Scientist: The target is a STAS/SEC14 domain-containing protein from Myxococcia.

Target sequence: MGQVLFDEKGKPLMRMTYQGSCDDAEWERHIDQMSEWARRGDRYAVVIDAREVGRVPATQRRGIMDWIKSDREHLRANCAGGALIFTTALQQGLWTAISWVTPSPIPVKVFRDVPAAEAWLRGQLETKMAS

Starting minibinder sequence: GRRRRGRDDDEEEEEEDEEEFMEQIAEVIEEVFEHVSRKLRKANGGHHVDPEDVIAAADKKFKELLASGDYTPRQKRKFSKQYKLAKEKFLRDN

This is the structural model for those sequences.
């Protein structure tokens, strides 16, 4: 049974951790949580640790694309960036190909480790806050 | 028996997962020419764009895909084969 863990201890630097393959109900719950962060009105950035992610079927991927479209304005207003952490080239390749057709409203960058991801996101938060 | 303690089952499942990801990537590769064509037409004020310009832009996107990860030679060959088929289809239709 897969799940997505959410951690706000490092606010405004939030953390999501994918573990295994989620059923549709858990996938929807994690989308709802992402939406809550985007709509909260606070500035934030997110580390998206996908190193232990399992299968993400096409319907679940479409759900993410639909969510991005639905919350585009909230994401632009509140989210300074997302740092994706992958372990497999195929997962990264699929992300790269999907990004051709569903542009992200926020900066997204891929990393291999958490320290590099966090350093980049702190820079993104400082840039937006200075404006 | 001949089978190891479930590792053969794990390897088959991993291969099926890899093939599913590969197939999904192949599906998006097939869409690249339509996407690039639409983007170039928009940049050209909605006017016709030469197929050669679409191919050059799609070639750039495909090179970016290959550079995006440390793919095995087998994976690169499969992506390249799928890209060649998509390009041939685009040329037939345009």

Every structure and every change in binding discussed here is a prediction, not a measurement.

What does D17P do in the binder's first helix?

Colleague: Predicted affinity is essentially unchanged. Neither the starting design, our reference, nor this mutant settles into a reliable pose on the target, so there are no contacts to compare.

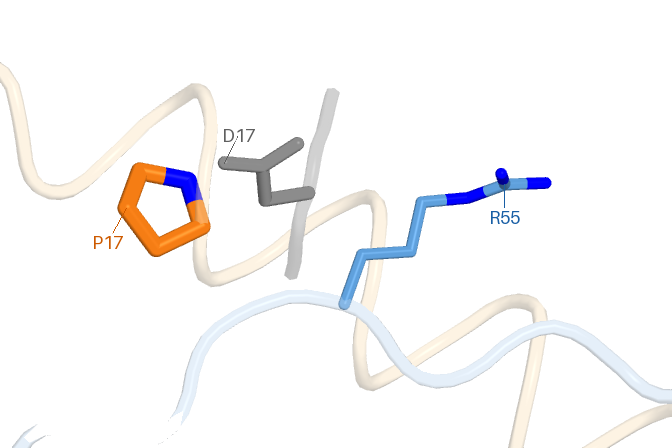
D17P near target Arg55, with the old side chain in gray, the new one in orange and target residues in blue. Here and below, any dashes link polar atoms that lie close in one sampled model; the text goes by what most predictions agree on, which may be fewer bonds.

Scientist: And F79Y, in the third helix?

Colleague: Predicted affinity is lower. Tyrosine adds a hydroxyl to the ring, but with the pose still uncertain, the loss can't be traced to a contact. Phe79 stays.

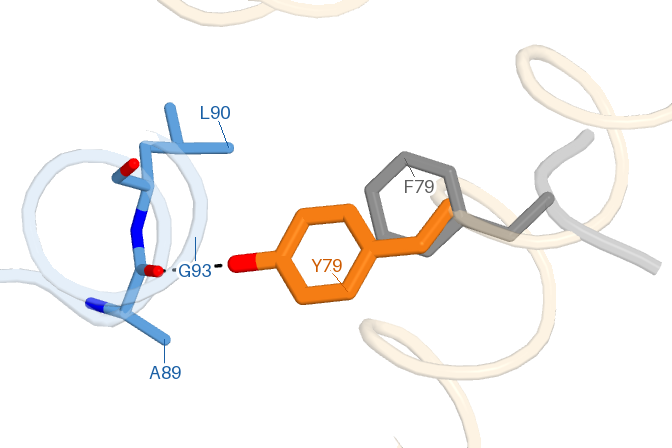
F79Y with target Ala89, Leu90 and Gly93.

Scientist: What about D17Y and F21I together, both in the first helix?

Colleague: This mutant has higher predicted affinity and becomes the reference. A defined pose appears, in which binder Tyr17 hydrogen-bonds to the target's Val53 backbone and to Gln91, while binder Ile21 rests against target Leu90 and Leu94. A branched, nonpolar side chain plausibly suits those leucines, but the substitutions arrive together, so neither can take the credit alone.

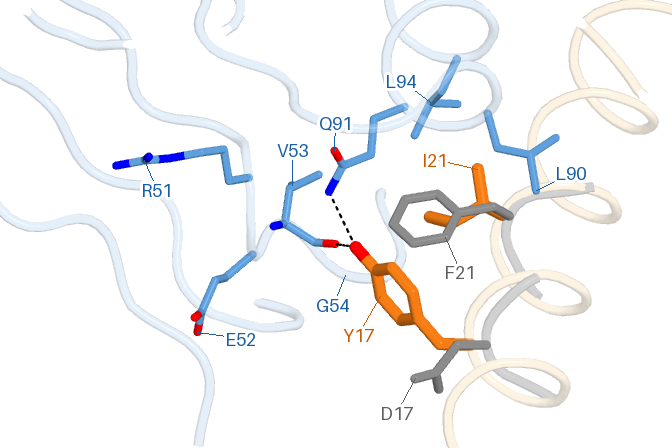
D17Y and F21I with target Val53, Leu90, Gln91 and Leu94, the old binder superposed on the new pose.

Scientist: How does E64L fare in the second helix?

Colleague: Predicted affinity stays about level, so the reference stands. Binder Glu64 only grazes target Thr96 and Trp100, and leucine finds no lasting contact. Elsewhere, binder Ile29 loses target Trp100, Ser68 loses target Thr96, and Tyr71 loses its hydrogen bond to the target's Gly93 backbone, all without evident cost.

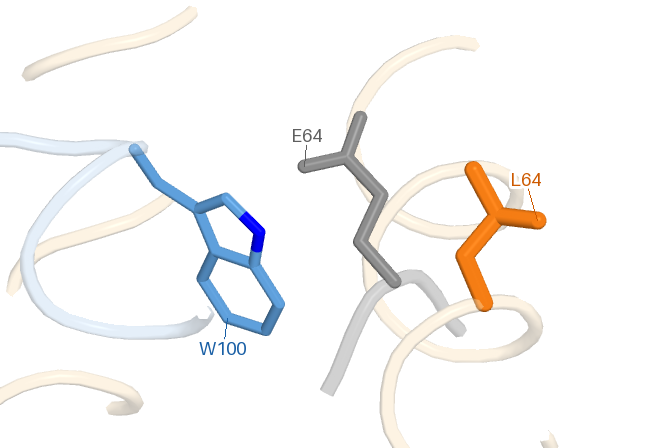
E64L with target Trp100.

Scientist: And R2Y, in the loop at the binder's N-terminus?

Colleague: There is no real shift in predicted affinity, and it isn't kept. Neither side chain holds on to the target. Binder Glu13 gains a backbone hydrogen bond with target Arg55, while Tyr17 loses both its hydrogen bonds and Tyr71 loses one to the target's Ala89 backbone. Those bonds seem to come and go with small changes in pose.

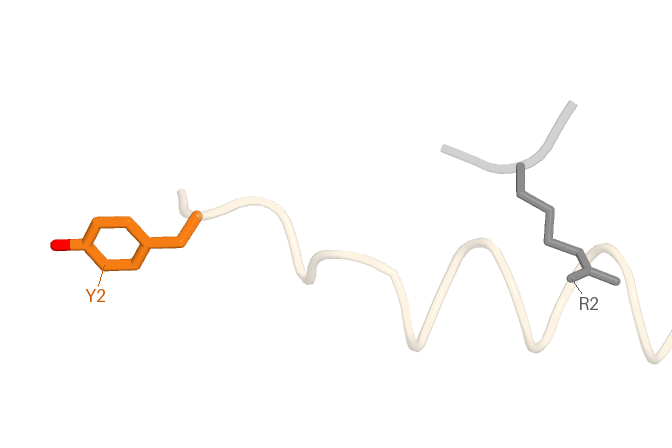
R2Y, with the old binder superposed on the new pose and no target residue close enough to draw.

Scientist: What happens with E18D, in the first helix?

Colleague: Predicted affinity is higher, and Asp18 joins the reference. Both acids lie against target Leu90. Aspartate keeps the charge and is one methylene shorter, which may fit better there, though the contacts themselves don't explain the gain.

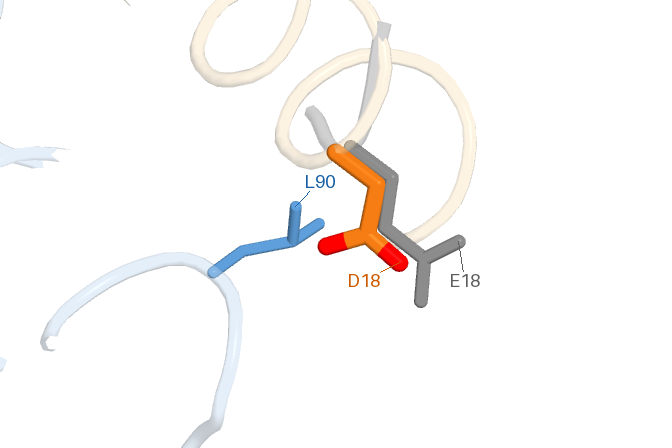
E18D with target Leu90, the old binder superposed on the new pose.

Scientist: And the same swap farther along, E23D?

Colleague: That leaves predicted affinity much as it is, so Glu23 remains. Neither acid engages the target consistently in this comparison.

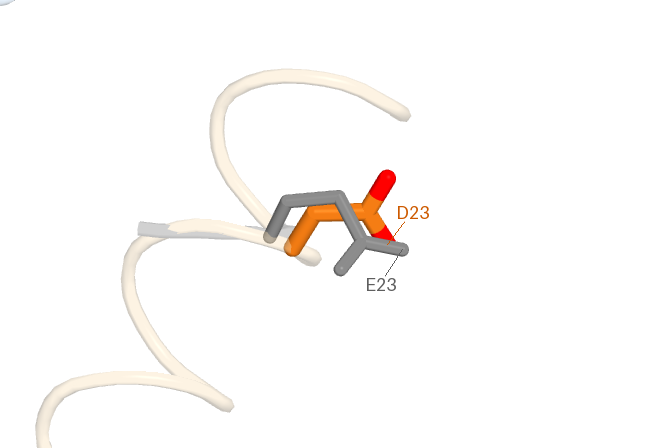
E23D, with no target residue close enough to draw.

Scientist: What does Y17F do?

Colleague: Predicted affinity is far lower, so Tyr17 stays. In the current reference it only brushes target Gly54 and Gln91, and phenylalanine settles against Gly54. The sole chemical difference is the hydroxyl, so I infer that it matters, perhaps through the hydrogen bonds to target Val53 and Gln91 seen earlier. Those bonds aren't steady in this reference, which leaves the explanation tentative.

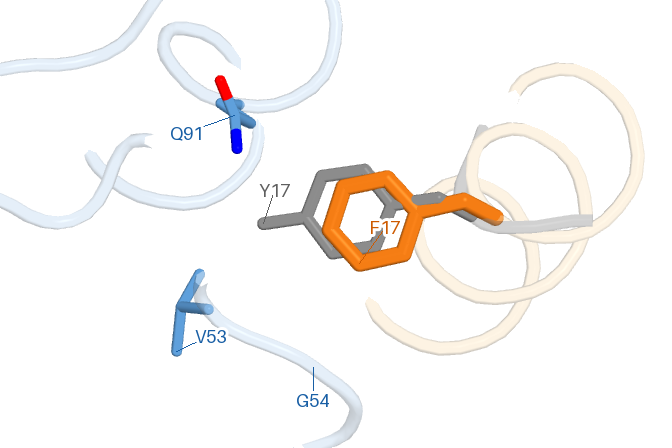
Y17F with target Val53, Gly54 and Gln91, the old binder superposed on the new pose.

Scientist: How about E20M, one helical turn along?

Colleague: It gives higher predicted affinity and is carried forward. Binder Glu20 forms a salt bridge with target Arg55, whereas methionine lies along Gly54 and Arg55. Arginine has a nonpolar stem, and covering this stretch of loop with a flexible hydrophobic side chain may be worth more than an exposed charge pair.

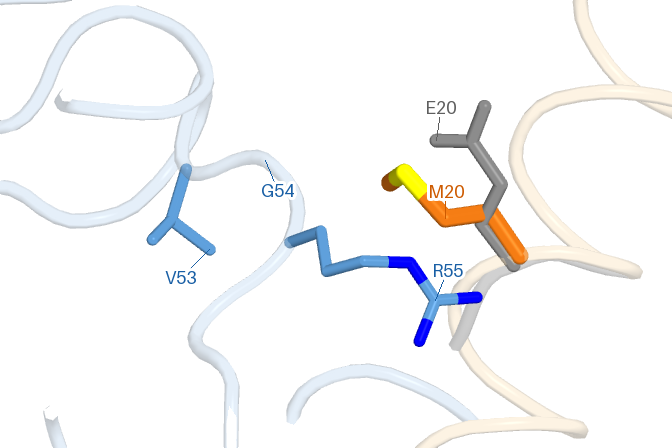
E20M with target Val53, Gly54 and Arg55, the old binder superposed on the new pose.

Scientist: And E27D, also in the first helix?

Colleague: Predicted affinity hardly moves, and the reference keeps Glu27. That glutamate forms salt bridges with target Arg55 and Arg61, and the shorter aspartate maintains neither. They apparently contribute little, as is common for charge pairs exposed to water.

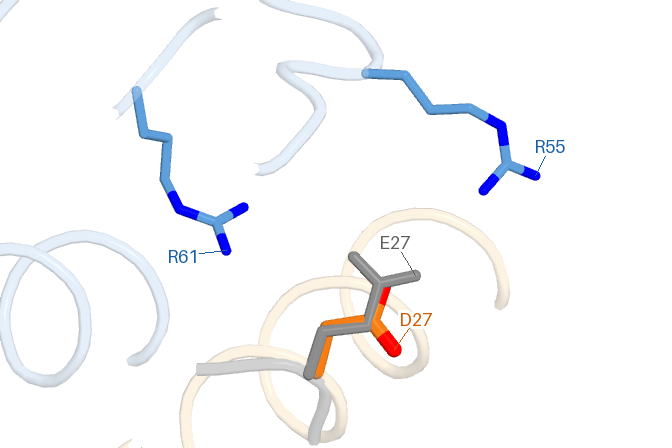
E27D with target Arg55 and Arg61.

Scientist: What comes of Q75T, in the third helix?

Colleague: Predicted affinity is about the same, so Gln75 stays. It leans on target Leu90, which the shorter threonine scarcely reaches. Meanwhile, binder Tyr71 gains a hydrogen bond to the target's Ala89 backbone, possibly offsetting the lost packing.

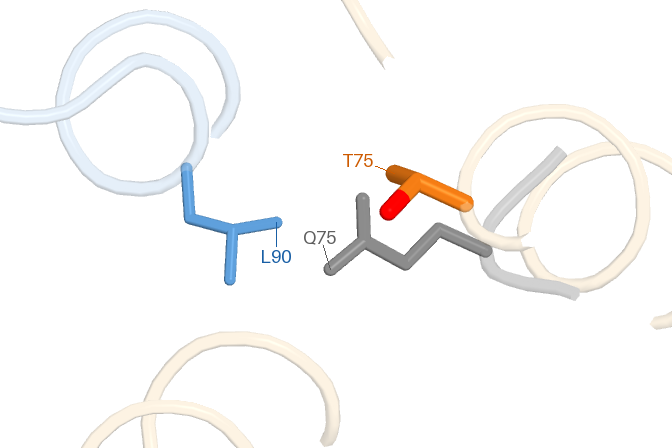
Q75T with target Leu90.

Scientist: And F62M, in the second helix?

Colleague: It makes no clear difference to predicted affinity and isn't adopted. Both side chains only skim target Trp100. Binder Ser68 slips off target Thr96, and Tyr71 loses its bond to the target's Gly93 backbone, again at no apparent cost.

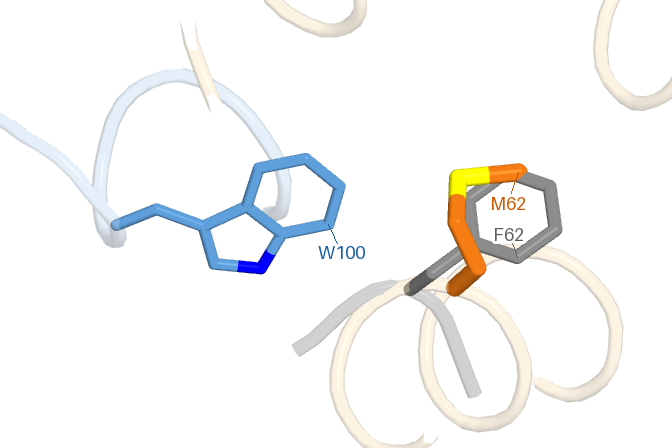
F62M with target Trp100.

Scientist: What about G69A, in the loop after that helix?

Colleague: Predicted affinity is higher, making this the new reference. Binder Gly69 hardly meets target Ala89, while alanine's methyl group nestles against Ala89 and Gln92. It probably fills a small gap and may also steady the loop. The gain comes despite losing the salt bridge from binder Glu27 to target Arg55 and the bond from binder Tyr71 to the target's Gly93 backbone.

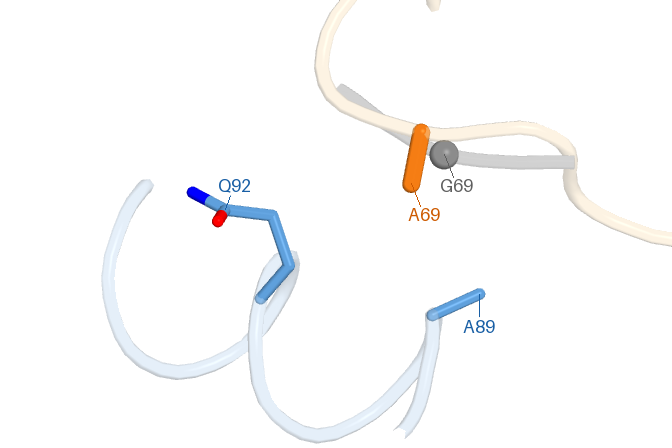
G69A with target Ala89 and Gln92.

Scientist: How does A58M do in the second helix?

Colleague: The mutant shows higher predicted affinity, and Met58 is kept. Neither residue makes lasting contact with the target, so the effect is presumably indirect. Binder Val32 now meets target Val101, while Glu27 lets go of target Arg61 and Ile29 of target Trp100. Methionine may alter how the binder's helices sit together, but that is an inference.

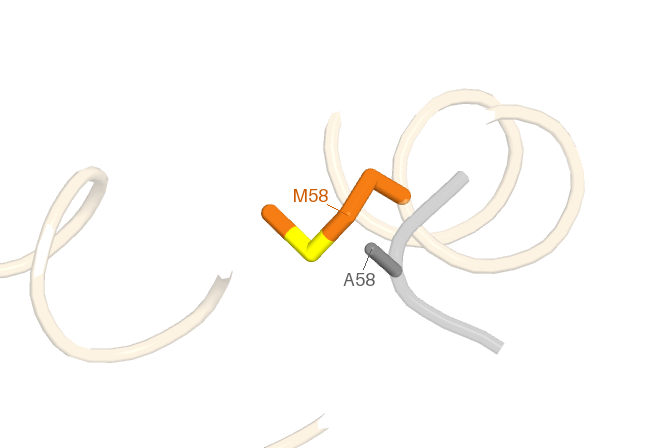
A58M, with no target residue close enough to draw.

Scientist: And D9P in the first helix, combined with S68E in the second?

Colleague: Together they leave predicted affinity roughly level, and neither is kept. Binder position 9 has no stable target contact either way. Binder Ser68 touches target Thr96, while Glu68 packs against and hydrogen-bonds to both Gln92 and Thr96. However, binder Leu65 loses target Gly93 and Thr96, and Ala69 loses target Gln92. New contacts may simply replace old ones, though the two substitutions can't be judged separately.

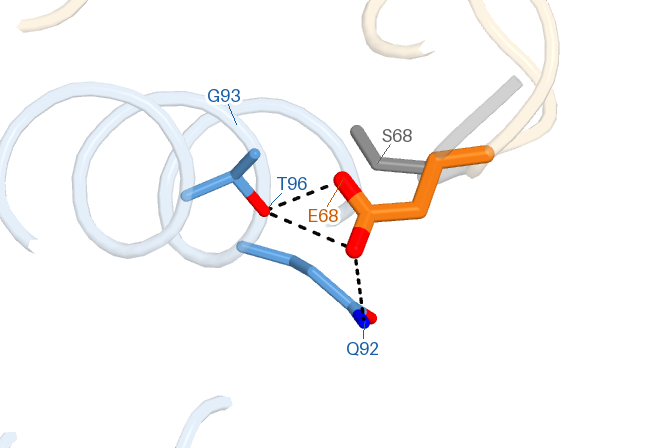
S68E with target Gln92, Gly93 and Thr96.

Scientist: What does F79W do in the third helix?

Colleague: Predicted affinity is lower, so Phe79 remains. Either ring touches target Leu90, but with tryptophan, binder Ser68 loses target Thr96 and Ala69 loses target Gln92. Tyrosine and tryptophan are both larger and more polar than phenylalanine, so the position may tolerate neither addition well, although the tyrosine result comes without a reliable pose.

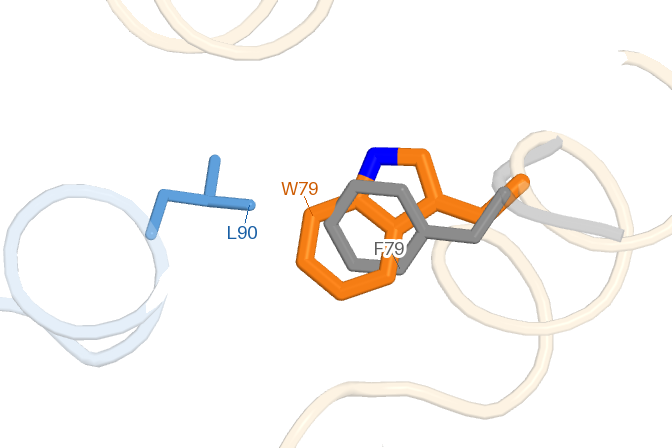
F79W with target Leu90.

Scientist: And V28F, in the first helix?

Colleague: Predicted affinity is much lower, and Val28 stays. It sits against target Arg61, Ala97 and Ile98, and phenylalanine reaches Val101 as well. Binder Gln24 gains a hydrogen bond to the target's Gly54 backbone but loses Leu94, and binder Leu65 comes off target Thr96. The ring is probably too bulky for this site and displaces its neighbors.

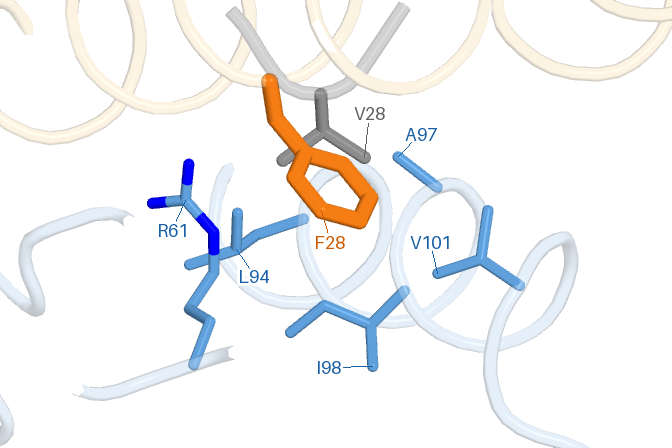
V28F with target Arg61, Leu94, Ala97, Ile98 and Val101.

Scientist: What about E30A, in the same helix?

Colleague: Predicted affinity is effectively unchanged, and Glu30 is retained. Neither side chain keeps contact with the target, so this charge seems dispensable.

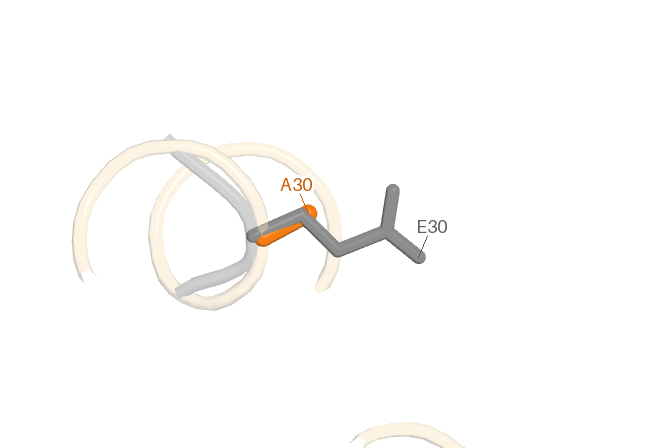
E30A, with no target residue close enough to draw.

Scientist: Which design is best overall?

Colleague: The reference carrying D17Y, E18D, E20M, F21I, A58M and G69A. Its predicted affinity is far higher than the starting design's, and its interface is modelled with confidence.

Final sequence: GRRRRGRDDDEEEEEEYDEMIMEQIAEVIEEVFEHVSRKLRKANGGHHVDPEDVIAAMDKKFKELLASADYTPRQKRKFSKQYKLAKEKFLRDN

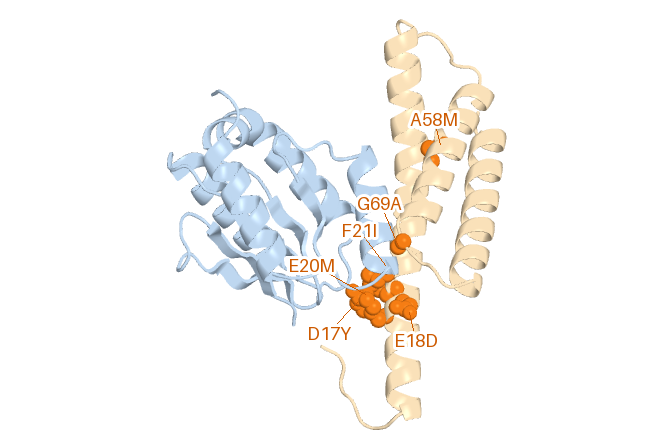
The final complex, with the target in pale blue, the binder in pale orange and side chains that differ from the start as orange spheres.

Scientist: So what does this target want from a binder?

Colleague: The predictions favor close nonpolar packing along the target's helical surface from Ala89 to Val101. Target Leu90 is a hub, contacted by binder Asp18, Ile21, Met22, Tyr71, Gln75 and Phe79. Binder Ile21, Gln24 and Ile25 cover target Leu94, and Val28 meets Ala97 and Ile98. Binder Val32, His35, Lys61 and Glu64 gather around target Trp100, while Leu65 and Ser68 rest on target Thr96.

At the target's loop from Val53 to Val56, they favor binder Tyr17 with its hydroxyl, a hydrophobic Met20 over Gly54 and Arg55, and a backbone hydrogen bond accepted or donated by the side chain of Gln24. Elsewhere on the binder, they prefer the shorter acid at 18, alanine over glycine at 69 and, apparently indirectly, methionine at 58.

They argue against removing the Tyr17 hydroxyl or enlarging Val28 or Phe79. Binder Glu23 and Glu31 pair with target Arg55 and Arg61 in the final model, but the salt bridges from positions 20 and 27 can be lost at no predicted cost. Side chains that fit the available space appear to matter more than added contacts.